# A nanobody against a bacterial glutaredoxin domain-containing protein

The target was a bacterial glutaredoxin domain-containing protein, and the starting binder was a 117-residue nanobody. All structures and binding outcomes described here were computed, and none was measured.

Target sequence: MTLFTKDDCVRCARLKRQFNLAAMEVRVEVLDDTNSSALAHLAWHSLVEVARKNLPVLVLDDSSTEADFGRIEHLLTRRAIQYGVVFRPPSPRPGCESGQCRMN

Starting nanobody: QVQLQESGGGLVQPGGSLRLSCAASGSISRIKAMGWYRQAPGKQREPVAISYAGEPSKYAEPVKGRFTISRDNAQNKVYLQMNSLKPEDTAVYYCWLLQSSELRSSWGQGTQVTVSS

Here is the predicted structure of the unmutated complex.
Amino acid sequence: MTLFTKDDCVRCARLKRQFNLAAMEVRVEVLDDTNSSALAHLAWHSLVEVARKNLPVLVLDDSSTEADFGRIEHLLTRRAIQYGVVFRPPSPRPGCESGQCRMN
Amino acid sequence: QVQLQESGGGLVQPGGSLRLSCAASGSISRIKAMGWYRQAPGKQREPVAISYAGEPSKYAEPVKGRFTISRDNAQNKVYLQMNSLKPEDTAVYYCWLLQSSELRSSWGQGTQVTVSS
């Protein structure tokens, strides 16, 4: 399972705080001009145009893709449970936790 | 703007060979990858072969050992050698390139490949 991110992505940072992605066997690939391997991987899944407009993007173990943040959060929650990894559950309510408040 | 022009498509018998060519022109700078996608009738466009700067070329599993991608970086061209063609290879083949980490990609207009007895 691979999560594509950028350094200036607020939602990407939220997922990294919410989940221990490494402990869940989720590889994080940061898209930048020097990371030819990440760009190659993104292009292979036909995600270049999607990732240009929307990050993060998830590639599942079966090579299917997900770009909806709520669905990504749900899929990562299920994976954390499957791996027995402690995580911060998704919050549907507006509130500040150790990080971002609701972004409007 | 980048313009991509494909050539070399056509009709061929099963077991035959074709070579596709693609030339890039226009505002071409910092090309990171060039490659080929295909779209069969009623299917989504899928990657076939991609040549990446600094990485080994990657191939779709159904074409491994039959198709070979090559690049001419000096002329900004990419080629797809297609051997041992099968009816399931019938599709429109699109040239594609990626210019930077800004994720700018460009598509050709496509060339038809038909494999039929």

The starting design had no reliably predicted position on the target. Residues are numbered sequentially along each chain, without an antibody numbering scheme, and belong to the nanobody unless marked as the target's.

## Glu55Leu + Ser105Glu

Glu55 lay in CDR2 and Ser105 in CDR3, and neither had contacts that could be assigned. The mutant ranked higher than the start and became the best design so far. Leu55 rested against target Ser36, while Glu105 lay against target Val48, close to the like charge of target Glu49. Either swap could have helped the nanobody settle onto this helical surface.

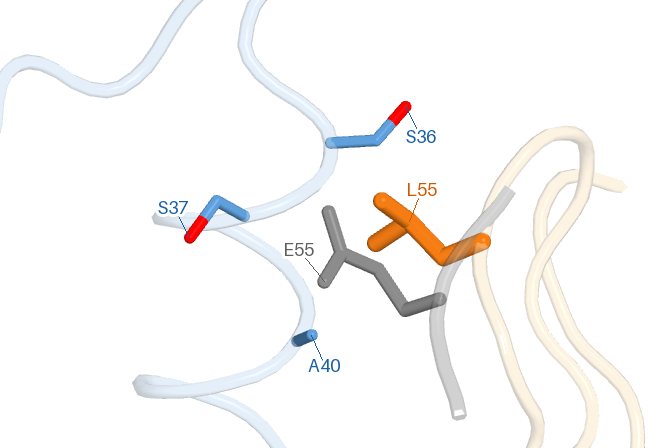
Glu55Leu near target Ser36, Ser37 and Ala40, with the old side chain gray, the new one orange and target residues blue. Only one of the repeated predictions is pictured each time, with dashes for its possible hydrogen bonds; the discussion ignores those that don't recur across predictions.

## Lys58Arg

Lys58 in CDR2 leaned on target Trp44. Arginine left the ranking essentially unchanged and was not kept. It met the same tryptophan, as suits another long, positive side chain able to lie along an aromatic ring.

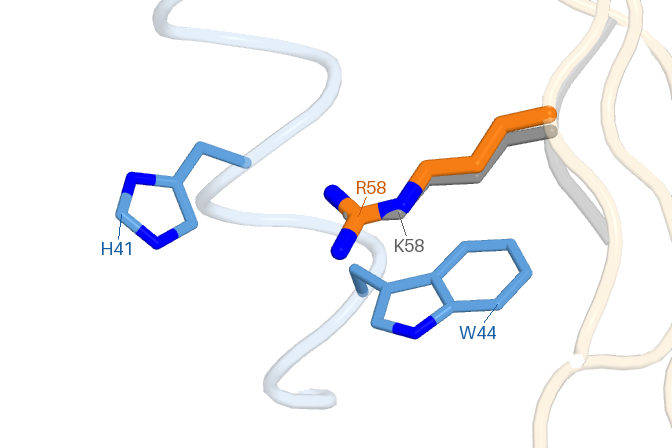
Lys58Arg with target His41 and Trp44.

## Lys58Tyr + Ser100Ala

These swaps replaced the lysine on target Trp44 and a CDR3 serine that grazed target Asp33. Predicted affinity fell sharply, and the mutant could not be placed reliably. A rigid ring may have been a poor substitute for flexible lysine, but the lost serine hydroxyl could also have mattered.

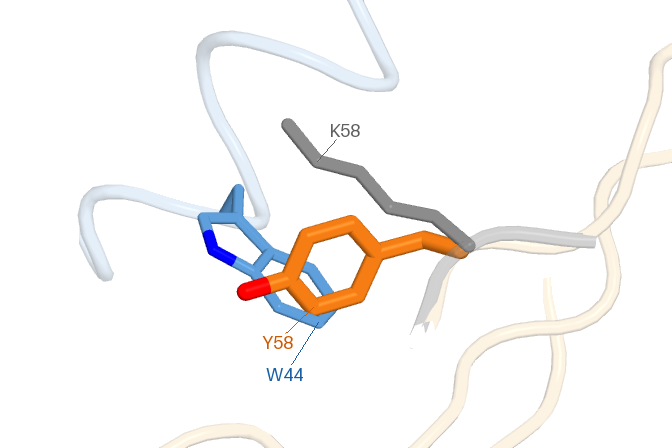
Lys58Tyr beside target Trp44, with the mutant laid onto the earlier design's pose.

## Tyr52His + Leu103Ile

Tyr52 in CDR2 touched target Ala40 and hydrogen-bonded to its backbone, while Leu103 in CDR3 nestled against target Leu42, Ala51 and Arg52. The pair ranked lower, and its binding position was uncertain. Histidine's smaller, more polar ring or isoleucine's different branching may have loosened the fit.

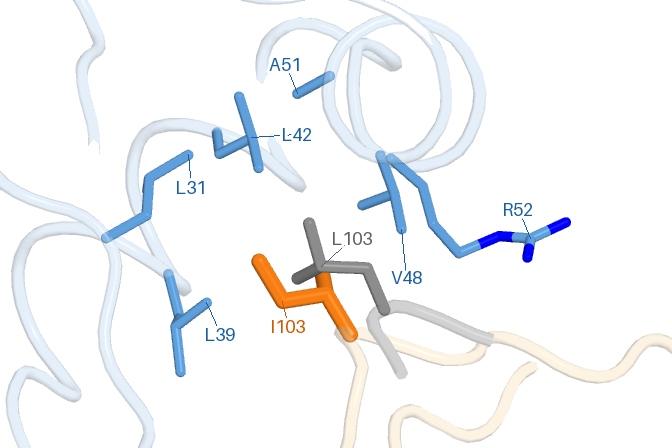
Leu103Ile among target Leu31, Leu39, Leu42, Val48, Ala51 and Arg52.

## Trp96Tyr + Leu98Tyr

In CDR3, Trp96 covered target Ala43 and Leu98 met target Val48. Tyrosines at both positions were expected to reduce affinity greatly, and no dependable arrangement emerged. Both swaps changed shape and added a hydroxyl beside nonpolar target residues, so either could have been responsible.

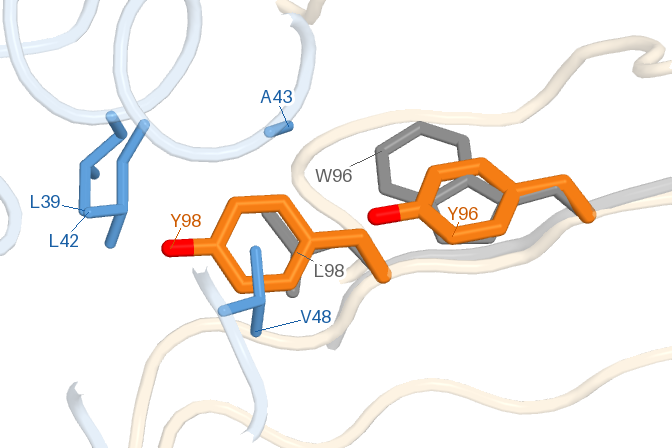
Trp96Tyr and Leu98Tyr with target Leu39, Leu42, Ala43 and Val48.

## Lys32Tyr

Lys32 in CDR1 hydrogen-bonded to the backbone of target Asp33 and lay against target Leu39. With tyrosine, the design ranked lower and lost its well-defined placement. This single swap suggested that lysine's slender reach and charged tip suited the site better than a bulky ring.

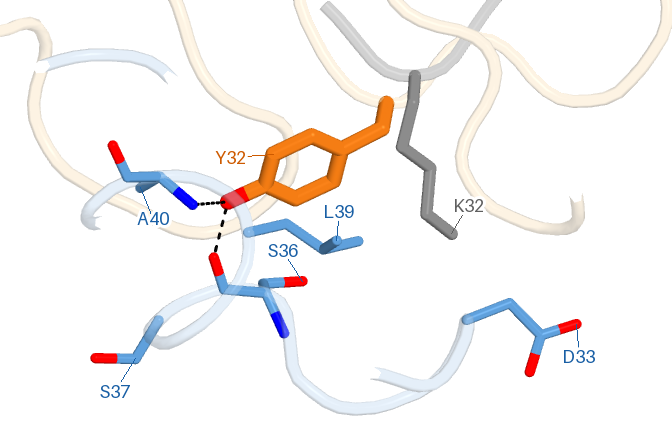
Lys32Tyr near target Asp33, Ser36, Ser37, Leu39 and Ala40.

## Lys32Leu + Leu103Lys

This mutant exchanged the lysine that bonded to target Asp33 and the leuc­ine that touched target Leu42, Ala51 and Arg52. It ranked far lower, with no trustworthy docking position. Leucine's side chain could not supply the hydrogen bond, and lysine brought a positive charge to a largely nonpolar patch beside an arginine. Both were plausible costs.

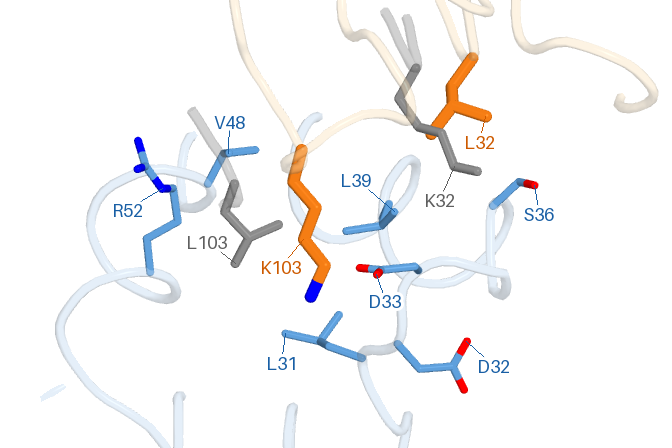
Lys32Leu and Leu103Lys with target Leu31, Asp32, Asp33, Ser36, Leu39, Val48 and Arg52.

## Ile50Leu + Leu103Phe

Ile50 in CDR2 adjoined target Trp44, and Leu103 occupied the patch around target Leu42. The ranking hardly moved, and neither swap was retained. Leu50 reached target Ala43 as well as Trp44. Phe103 shifted to target Leu31 and Leu39, while Lys32 lost touch with that same Leu39. The mutant seemed to trade one set of nonpolar contacts for another.

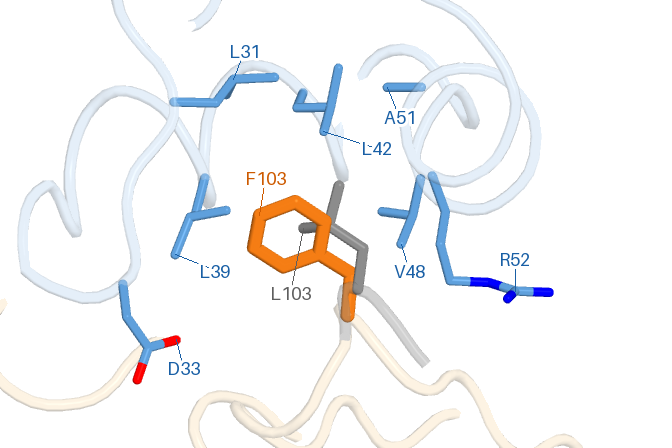
Leu103Phe among target Leu31, Asp33, Leu39, Leu42, Val48, Ala51 and Arg52.

## Trp96Phe + Glu105Tyr

Trp96 sat on target Ala43, and Glu105 on target Val48 near Glu49. The swaps were expected to reduce affinity, and left the complex poorly defined. Any relief of charge repulsion was apparently outweighed, perhaps by the smaller ring at 96 or the added bulk at 105.

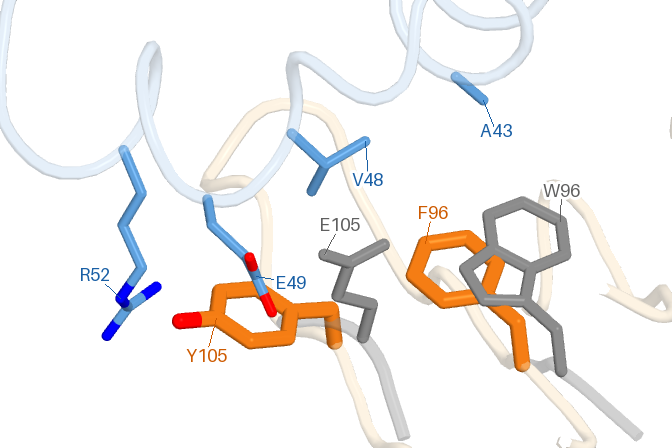
Trp96Phe and Glu105Tyr with target Ala43, Val48, Glu49 and Arg52.

## Tyr52Phe

This swap removed the hydroxyl from the tyrosine that touched target Ala40 and bonded to its backbone. It was expected to enhance affinity, and the mutant became the best design so far. Phe52 lay across target Ala40 and Ala43. Small alanine side chains leave room for a ring to approach a helix, and that nonpolar fit was probably worth more than the hydrogen bond.

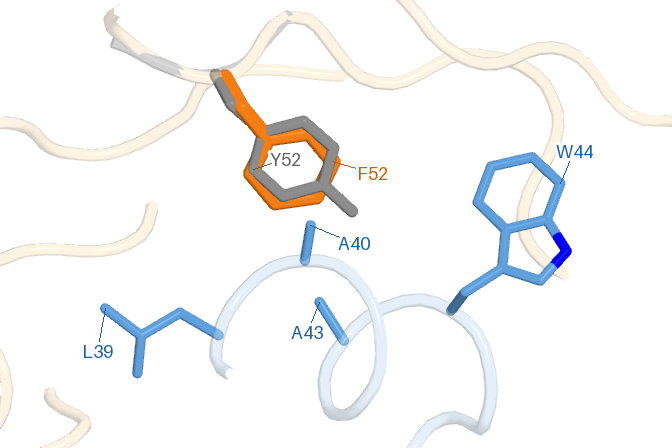
Tyr52Phe with target Leu39, Ala40, Ala43 and Trp44.

## Ile50Gly + Ser100Asp

Ile50 pressed against target Trp44, whereas Ser100 only brushed target Asp33. The mutant ranked lower. Gly50 kept just a faint contact with the tryptophan, and framework Ala60 lost its own, although the backbone of Ala53 gained a hydrogen bond to target Ser36. Uncovering the tryptophan was a likely cost, but Asp100, still marginally touching target Asp33, might also have been repelled.

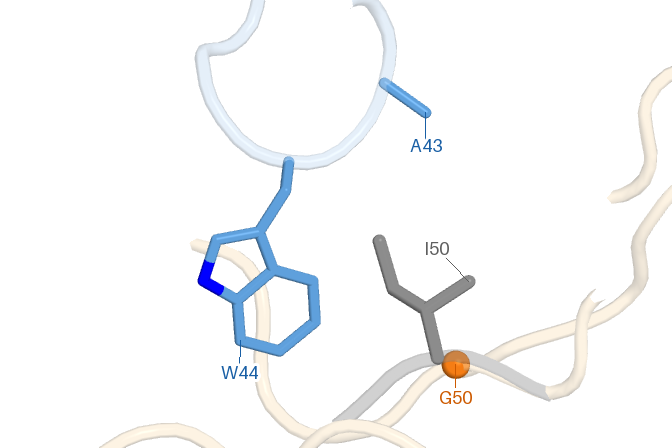
Ile50Gly beside target Ala43 and Trp44.

## Lys58Arg with Phe52 present

Lys58 still lay along target Trp44 in the best design so far. Arginine again made no appreciable difference to the ranking, and lysine stayed. The contact persisted, supporting the idea that either side chain could serve.

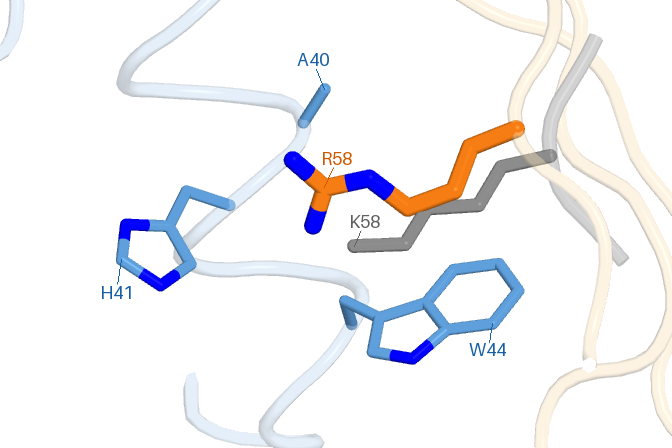
Lys58Arg near target Ala40, His41 and Trp44.

## Lys32His + Tyr59Asp

Lys32 touched target Asp33 and bonded to its backbone, while Tyr59 in CDR2 skimmed target Trp44. A lower ranking followed. His32 contacted target Asp33 and Leu39 without the hydrogen bond, Asp59 remained peripheral, and Leu55 picked up target Ser37. The missing bond offered a possible explanation, though the new charge at 59 could not be excluded.

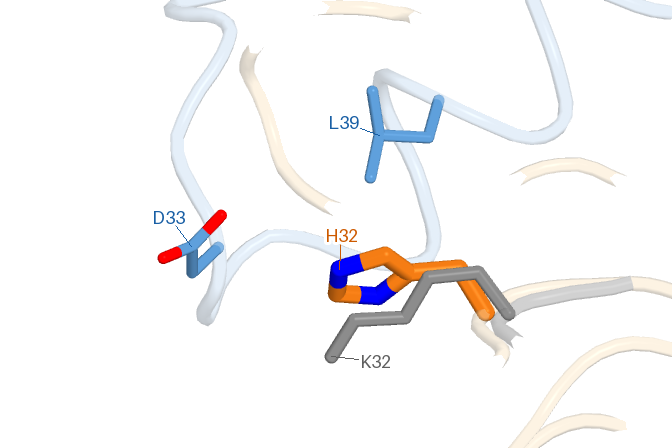
Lys32His with target Asp33 and Leu39.

## Lys58Arg + Ser101Ala

Lys58 met target Trp44. Ser101 in CDR3 touched target Asp32 and Asp33, bonding to the latter through both backbone and side chain. Predicted affinity held roughly steady, and the swaps were set aside. Arg58 stayed on the tryptophan. Ala101 still touched both aspartates, its backbone bonded to target Lys6 and Asp33, and Leu98 gained contact with target Val48. These additions may have offset the missing hydroxyl.

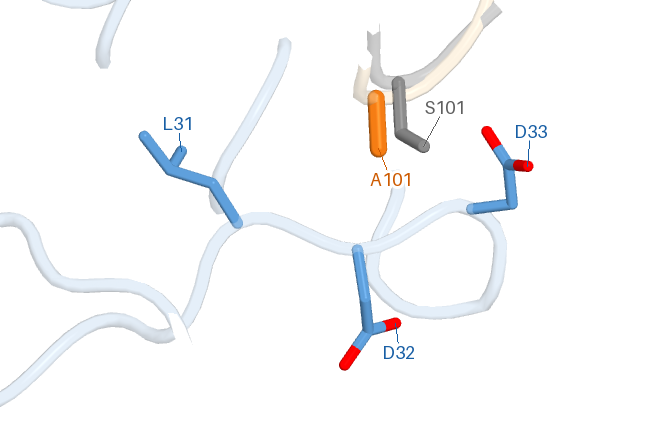
Ser101Ala beside target Leu31, Asp32 and Asp33.

## Ala33Gly + Glu102Ser

Ala33 in CDR1 had no consistent contact with the target, and Glu102 in CDR3 only grazed target Arg52. The mutant ranked far higher and became the best design so far. Gly33 and Ser102 were no more involved than their predecessors, although Ile50 now reached target Ala40. Direct contacts did not explain so large a gain. One or both swaps may have let the loops sit more favorably.

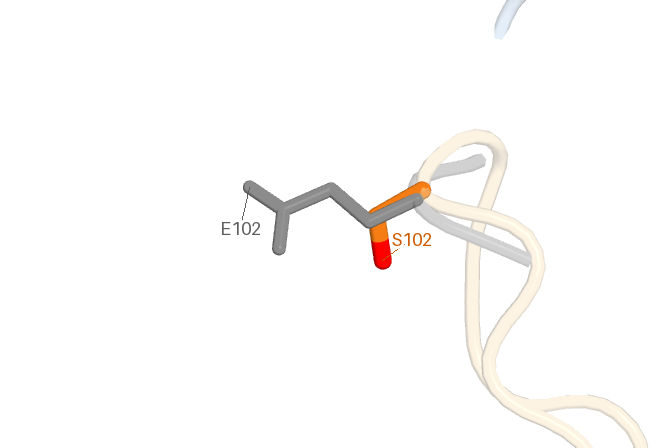
Glu102Ser, with no target residue close enough to be drawn.

## Tyr59Leu

Tyr59 lay at the fringe of target Trp44. The leucine mutant ranked about level and was not carried forward. Its contact was equally tenuous, suggesting that the aromatic ring contributed little here.

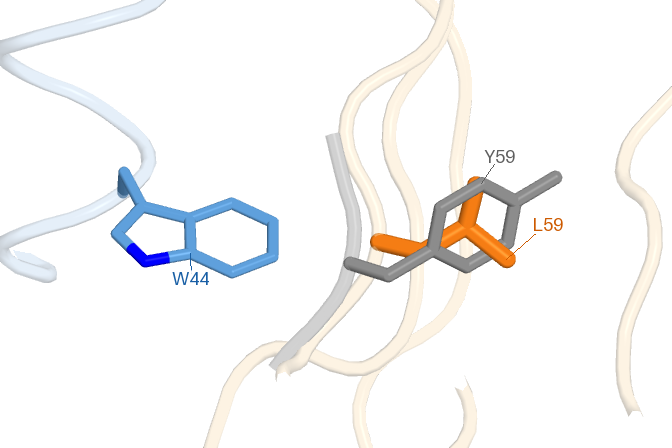
Tyr59Leu near target Trp44.

## Phe52Ser

Phe52 by now spanned target Ser36, Leu39 and Ala40. Serine was expected to reduce affinity severely. It scarcely reached target Ala40, and Ile50 moved from that residue to target Ala43. A small polar side chain presumably could not replace the ring's broad cover of the helix.

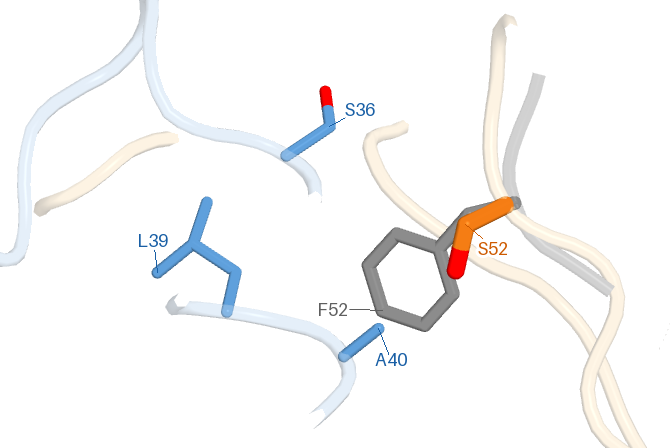
Phe52Ser with target Ser36, Leu39 and Ala40.

## The final design and what the predictions favor

The best design overall carried Ala33Gly + Tyr52Phe + Glu55Leu + Glu102Ser + Ser105Glu. It ranked far higher than the start, and its interface was predicted with moderate confidence.

Final nanobody: QVQLQESGGGLVQPGGSLRLSCAASGSISRIKGMGWYRQAPGKQREPVAISFAGLPSKYAEPVKGRFTISRDNAQNKVYLQMNSLKPEDTAVYYCWLLQSSSLRESWGQGTQVTVSS

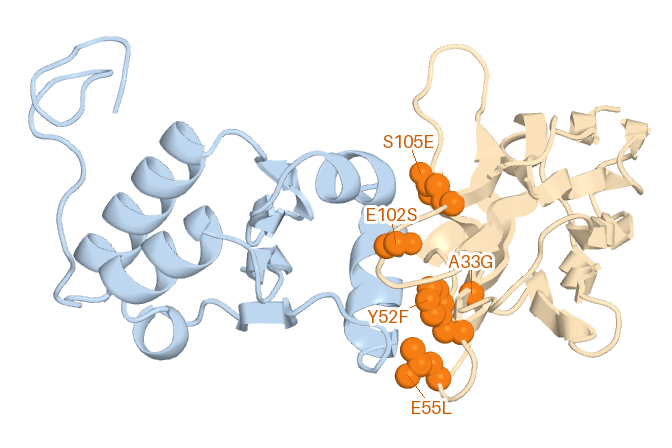
The final complex, with the target pale blue, the nanobody pale orange and side chains that differ from the start as orange spheres.

The predictions favor nonpolar cover of the target's helical surface from Ser36 to Trp44. The clearest preference is for phenylalanine at 52, over both tyrosine and serine. Leu55 meets target Ser36, Trp96 covers target Ala43, and framework Tyr37 bonds to that alanine's backbone. Target Trp44 is surrounded by Pro47, Ile50, Ala60 and Lys58. Position 50 appears to suit an aliphatic side chain, and 58 accepts lysine or arginine.

At the target loop containing Asp33, the predictions favor Lys32 and backbone hydrogen bonding from position 101, whose hydroxyl appears dispensable. Position 103 seems to want a hydrophobic residue, with leucine fitting against target Leu42, Ala51 and Arg52. Gly33 and Ser102 are best kept together, as are Leu55 and Glu105, since neither pair was separated.

The firmest things to avoid are serine at 52 and tyrosine at 32. Smaller rings at 96, tyrosine at 58 or 98, glycine at 50 and lysine at 103 also warrant caution, though each ranked lower only in company with another swap.